# Point mutations in a minibinder against a Limnobaculum peptidoglycan-binding protein

Target, a Limnobaculum peptidoglycan-binding protein or one domain of it: MKPYSVTFIHALDYLLRAEGGYVNDPADRGGETKYGISKRAYPHLNIAALTEEQATDIYYRDYWLKAKCDQLPPGISLMVFDGIVQHGSTTAIQQLQRAPGVTDDGIIGQRTLISANTTMVSVRFICQRILTQRSRTYARIVANNPSQAKFISGWFNRLDSLMLAVEEVVG

Starting design, an 80-residue minibinder: RTIAEFQERVDDEGIDLNSLTLDELIELFTSFFSGVDPDDVDMGEIAEASFDQIDDVEILIALLEFLFLYFIRRRRRRRQ

Modelled complex:
């Protein structure tokens, strides 16, 4: 068994509930998708044959570890992990960086890690500020492309569910 | 109360949303929806109505950002 942390497994469980199962919709620009992993993102992968164990390793390697979520406090790591899946690495890291007020260059370096781990405000407060940044991102998406307004209810419900999952790990 | 009822009130009172400041828009939306169960609020419909009637993109972004947080916080308080 790979030594996945309890924090990662909890975050992945939340994510997989949100991303659903197998989808192969010709109109979907991401293409064939299973466990939220798309053919567009992994064009060499047999998506239909993808197992949950393989998807878990992909999320751990390419998302959790790559964004150094294993070096973030629980709760903040969940917020960043979900944000990377939703908005991509640069945007999600900027959302994190804006919460404690460090330079928002989209690169998770030592200054960002120290700030997230040594903040004088609670982890819950930082997660709420990241939530603010996520909300602004969604509003800007629709402002720039009004046809995206039809997704806002789903995005809002995802943020609500995300905060409940954060409460499970920060108490 | 629904977004359709909100729109009817806006129309009946002759309110031009473009003439309102951000603070006035926040007050209008929050006062109208304050009596509504936050689990029954449809943010998609609120957003579509706002984009149909508000031209200033920065005001729209700020309004929707505020309303997202407002309703999430109301849902949390309801659950406690």
């Amino acid at each position: 068994m790979k030594p996945y942390s309890v924090t990662f497994i909890h975050a992945l469980d939340y994510l997989l509930r949100a991303e659903g199962g197998y989808v192969n919709d010709p109109a979907d620009r991401g293409g064939e998708t299973k466990y939220g992993i798309s053919k567009r993102a992994y064009p060499h992968l047999n998506i239909a044959a993808l197992t949950e164990e393989q998807a878990t390793d992909i999320y751990y390697r390419d998302y959790w570890l790559k964004a150094k979520c294993d070096q973030l406090p629980p709760g903040i790591s969940l917020m960043v992990f979900d944000g990377i899946v939703q908005h991509g690495s640069t945007t999600a890291i900027q959302q994190l960086q804006r919460a404690p007020g460090v330079t928002d260059d989209g690169i998770i370096g030592q200054r960002t890690l120290i700030s997230a781990n040594t903040t004088m405000v609670s982890v819950r407060f930082i997660c709420q500020r990241i939530l603010t940044q996520r909300s602004r991102t969604y509003a800007r998406i629709v402002a720039n492309n009004p046809s995206q307004a039809k997704f806002i209810s789903g995005w809002f419900n995802r943020l609500d569910s995300l905060m409940l999952a954060v409460e499970e790990v920060v108490g | 109360r629904t977004i359709a009822e909100f729109q009817e009130r806006v129309d009946d009172e002759g309110i031009d949303l473009n003439s309102l400041t951000l603070d006035e828009l926040i007050e209008l939306f929050t006062s109208f929806f304050s009596g509504v169960d936050p689990d029954d609020v449809d943010m998609g419909e609120i957003a579509e109505a706002s984009f149909d009637q508000i031209d200033d993109v920065e005001i729209l972004i700020a309004l929707l950002e505020f309303l997202f947080l407002y309703f999430i916080r109301r849902r949390r308080r309801r659950r406690q």

The site lay on target helices, where hydrophobic L131, I152, F156 and L159 were bordered by polar and charged residues such as T132, R136, N157 and D160. The starting binder met it mainly with helices 3 and 4. All structures and binding effects described here were computed, not measured. Each design carried one new binder mutation and was compared with the baseline, the best design up to that point.

## E58->D

With E58->D, predicted binding stayed put. In helix 4, E58 had formed a salt bridge with target R140, whereas the shorter aspartate made no lasting contact. That bridge appeared dispensable, and the baseline was unchanged.

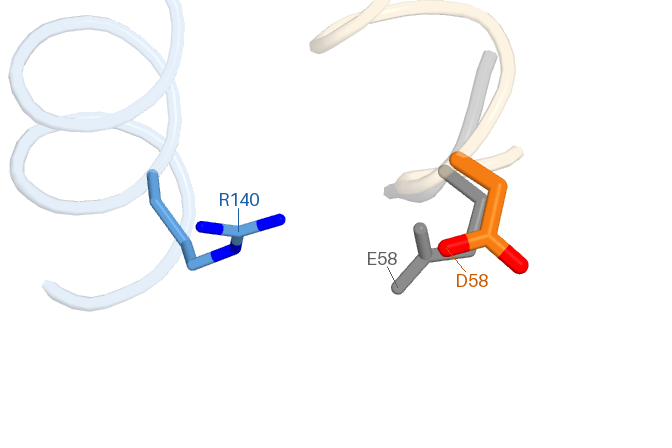
E58->D beside target R140, with the old side chain in gray, the new one in orange and target residues in blue. Throughout, dashed lines are the polar contacts of just the one model drawn; the description keeps to bonds found in a majority of the models.

## I72->K

The I72->K design was predicted to be strongly detrimental. I72, in helix 4, had rested against target L131, F156, L159 and D160, and with lysine no reliable complex emerged. A charge was probably too costly in this largely hydrophobic patch, so the mutation was dropped.

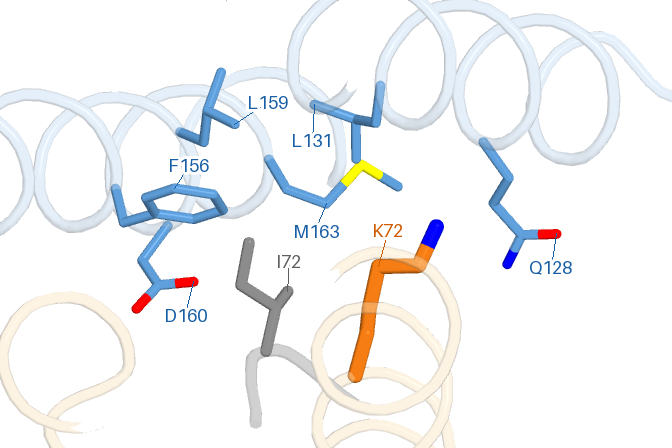
I72->K with target Q128, L131, F156, L159, D160 and M163.

## R79->Y

After R79->Y, the modelled binder held the target about as tightly as the baseline did. R79, at the end of helix 4, had paired with target D160 and lain against L164. Tyrosine kept neither contact, but binder R76 picked up a salt bridge to D160, which may have compensated. The baseline retained R79.

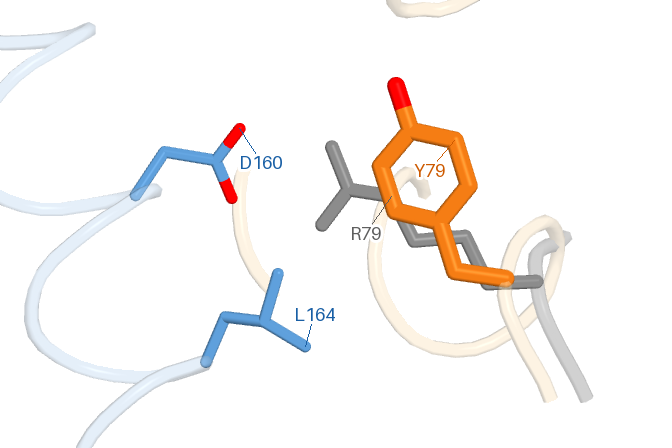
R79->Y with target D160 and L164.

## E48->A

For E48->A, predicted binding improved. In helix 3, E48 had only grazed target A149 and K150, and alanine just brushed I152, but the whole binder shifted. The backbone hydrogen bond of binder G44 moved from target S153 to N157, and binder D42 also let go of S153. Binder A47 and F51 settled against target F156, which M43 left. A small, helix-favoring residue may have allowed this new seating. The design became the baseline.

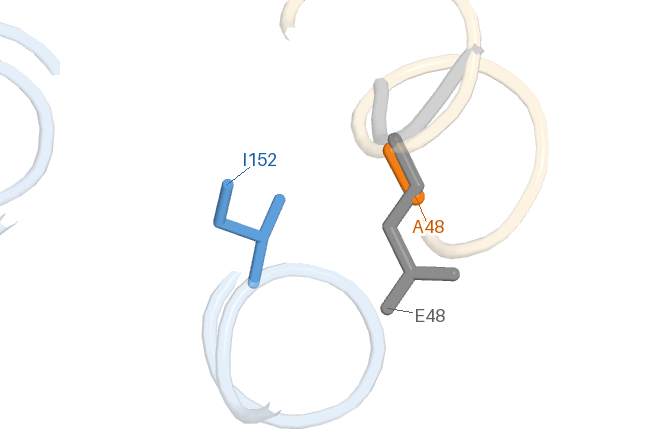
E48->A near target I152, with the old binder superposed on the new pose.

## M43->N

Predicted binding fell sharply with M43->N. In the shifted pose, M43 of helix 3 had leaned on target D160, and the asparagine design could not be placed with confidence. The shorter, polar side chain probably could not replace methionine's packing, and M43 stayed.

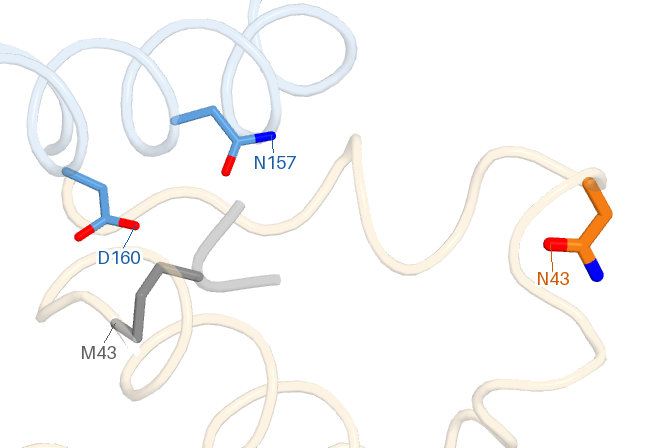
M43->N with target N157 and D160, the variant superposed on the earlier pose.

## E65->L

The computed verdict on E65->L was heavily unfavorable. E65, in helix 4, had both touched target T132 and hydrogen-bonded to it. Leucine's side chain cannot form that bond, which may explain why no dependable pose was found. Glutamate was retained.

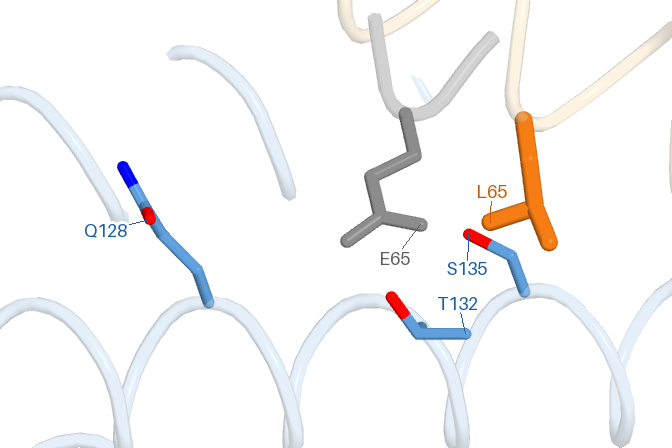
E65->L with target Q128, T132 and S135.

## D42->Y

After D42->Y, the binder was expected to hold on far more loosely than the baseline. D42, in the loop before helix 3, had hydrogen-bonded to target N157. The tyrosine design had no well-defined placement, perhaps because a bulky ring could not reproduce this short polar link. It was discarded.

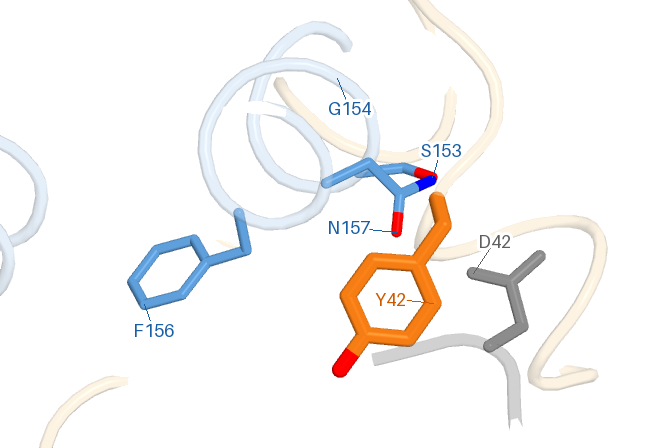
D42->Y with target S153, G154, F156 and N157, the variant superposed on the earlier pose.

## L64->A

For L64->A, modelled binding deteriorated greatly. L64 of helix 4 had pressed against target F156, and the alanine design gave no trustworthy complex. Shortening the side chain probably left a gap beside that aromatic ring, so leucine remained.

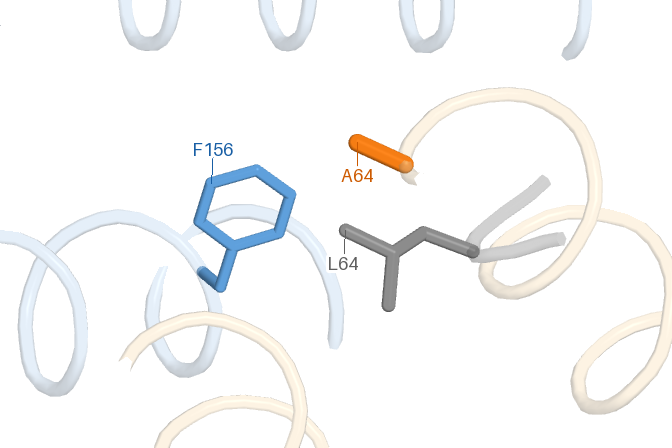
L64->A beside target F156.

## G44->F

With G44->F, predicted binding went down steeply. Glycine, early in helix 3, had made a backbone hydrogen bond to target N157. Phenylalanine instead lay against I152 and F156, and the binder moved. Binder L60 gained target A143 and binder L64 gained A139 and V142, but binder A47 and F51 lost F156, and F51 also lost A139. The added ring apparently displaced better packing than it supplied, and the mutation was rejected.

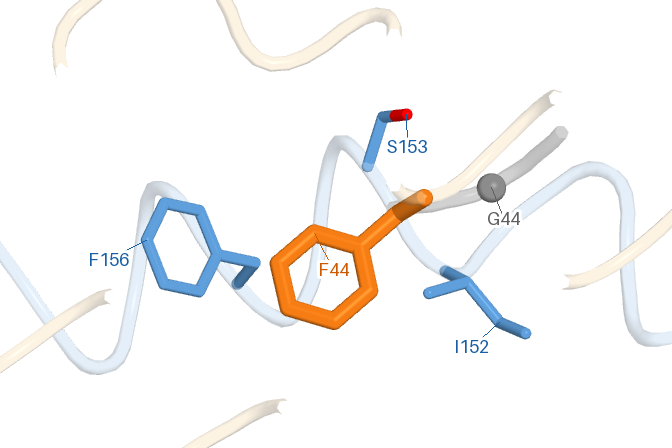
G44->F with target I152, S153 and F156, the old binder superposed on the new pose.

## A48->G

The A48->G design was computed to be highly detrimental. Alanine's light touch on target I152 disappeared, and the pose changed. Binder G44 lost its bond to target N157, A47 left F156, and F51 left I152. New contacts from binder V57, R75 and R79 to target A143, D160 and L164, respectively, did not compensate. Alanine, which was kept, thus outperformed both glutamate and glycine, possibly by combining small size with support for helix 3.

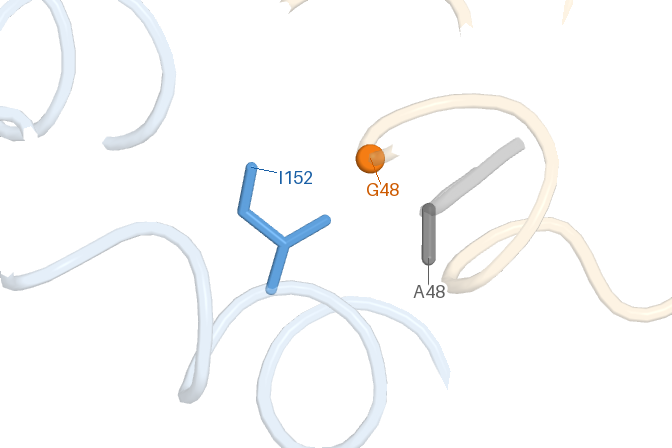
A48->G beside target I152.

## V57->P

After V57->P, the predicted grip on the target was about the same as the baseline's. V57 had only skimmed target A139, and proline made no persistent contact. Proline is often tolerated near the start of a helix, as it seemed to be here in helix 4. The baseline did not change.

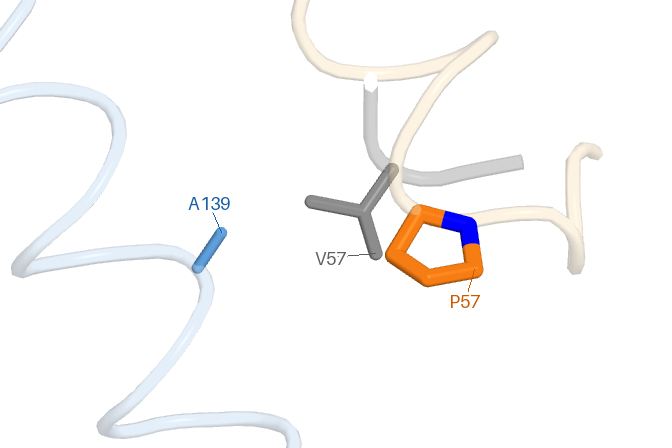
V57->P beside target A139.

## E65->Y

For E65->Y, predicted binding worsened drastically. Tyrosine replaced the glutamate bonded to target T132, and no credible pose resulted. With the leucine result, this suggested that neither hydrophobic bulk nor a hydroxyl on a rigid ring could stand in for the flexible carboxylate. E65 again stayed.

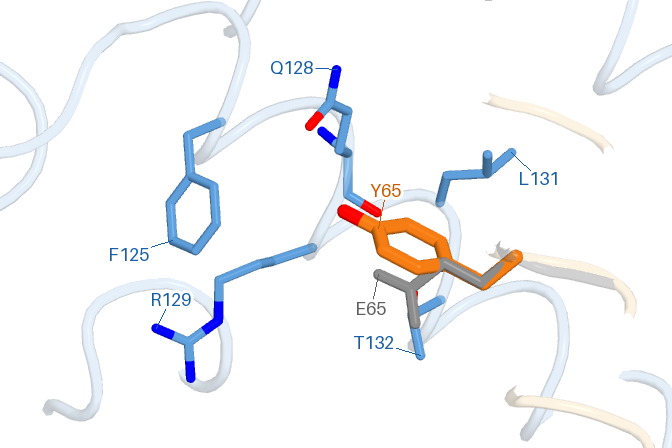
E65->Y with target F125, Q128, R129, L131 and T132, the variant superposed on the earlier pose.

## I61->A

Computed binding dropped a long way with I61->A. I61 of helix 4 had nestled against target S135, R136 and A139, whereas alanine scarcely reached the last two. Binder V57 gained contact with target A143 and binder E58 formed a salt bridge with R140, but these apparently could not replace the lost packing. Isoleucine was kept.

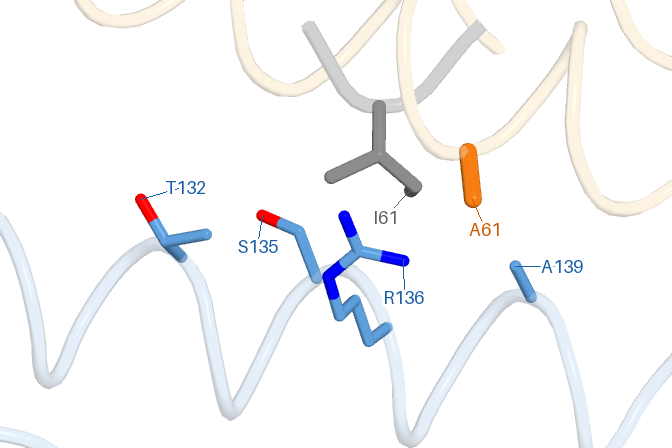
I61->A with target T132, S135, R136 and A139.

## G44->P

The prediction for G44->P was severely unfavorable. No convincing complex formed once proline replaced the glycine bonded to target N157. Proline adds bulk, restricts the backbone and lacks an amide hydrogen. Together with phenylalanine, it suggested that this close approach left little room for a side chain. Glycine remained.

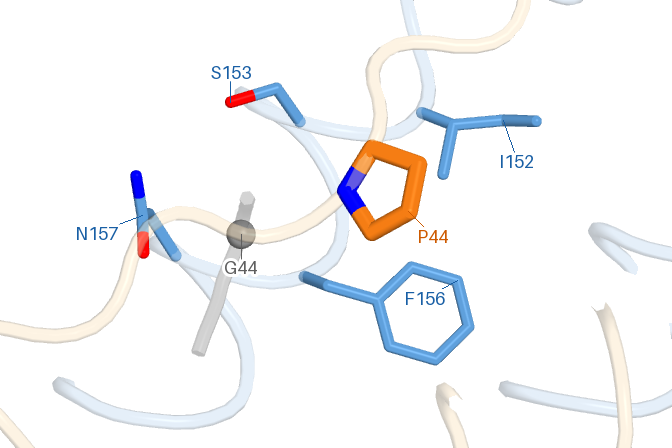
G44->P with target I152, S153, F156 and N157, the variant superposed on the earlier pose.

## I72->L

After I72->L, the binder was predicted to hold the target far more tightly than the baseline did. Since the shift that accompanied E48->A, I72 had sat against target M163. Leucine kept that contact and also reached E167. Unlike lysine, it preserved hydrophobic character, and its different branching and greater helix preference may have improved the fit. This design became the baseline.

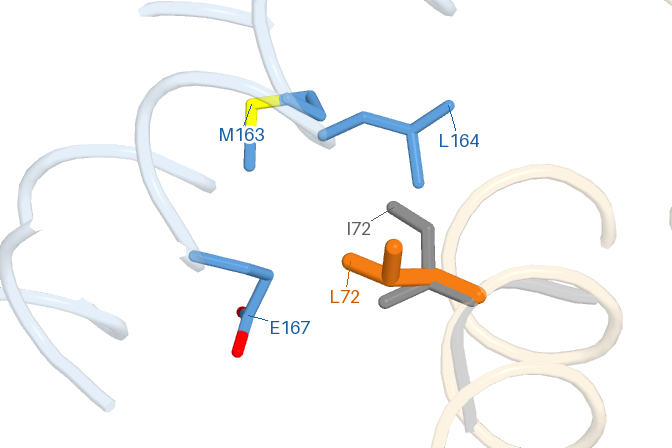
I72->L with target M163, L164 and E167.

## L69->D

For L69->D, predicted binding strengthened. L69 of helix 4 had packed against target Q128, which aspartate hardly touched, while binder R76 gained contact with target R124. The contacts did not clearly explain the gain, although an acid may suit this polar edge better than leucine. The mutation was carried forward.

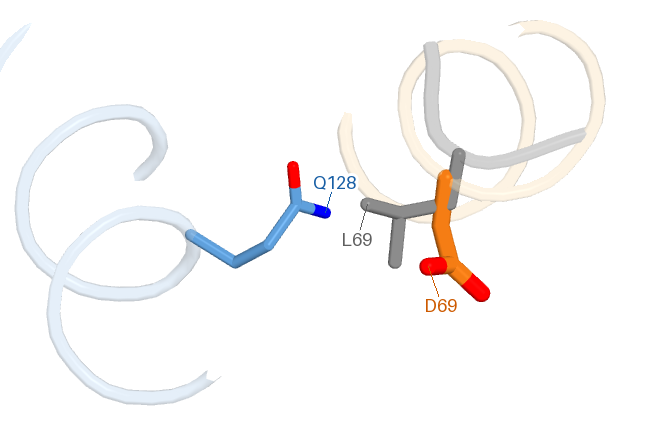
L69->D beside target Q128.

## The resulting design

The best design combined E48->A, I72->L and L69->D. It was predicted to bind far better than the starting design, with a confidently modelled interface.

Final sequence: RTIAEFQERVDDEGIDLNSLTLDELIELFTSFFSGVDPDDVDMGEIAAASFDQIDDVEILIALLEFLFDYFLRRRRRRRQ

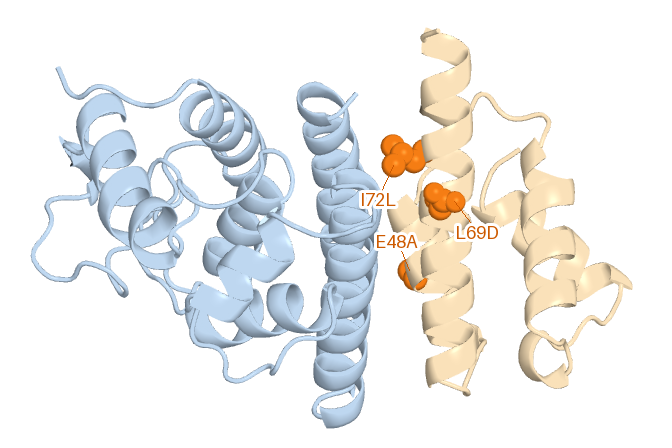
The final complex, with the target in pale blue, the binder in pale orange and side chains that differ from the start as orange spheres.

## What the target wants from a binder

The predictions favored a hydrophobic center around target F156, supplied by binder A47, F51, L64 and F68, although only L64 among these was tested directly. They also favored substantial nonpolar side chains on its flanks: isoleucine at binder position 61 against target S135 and R136, methionine at 43 against D160, and leucine at 72 against M163 and E167.

Along helix 3, the favored residues were small, with glycine at 44 and alanine at 48. The polar anchors were binder D42 and the G44 backbone bonded to target N157, and binder E65 bonded to target T132. Aspartate was preferred to leucine at binder position 69. Binder R75 and R76 formed salt bridges with target D160 and E167 but were never mutated, while positions 57, 58 and 79 tolerated the single substitutions tried.

The predictions argued against trimming binder I61 or L64, placing lysine at 72 or asparagine at 43, crowding position 44, using glycine at 48, and exchanging the hydrogen-bonding acids at 42 and 65 for bulky, uncharged side chains.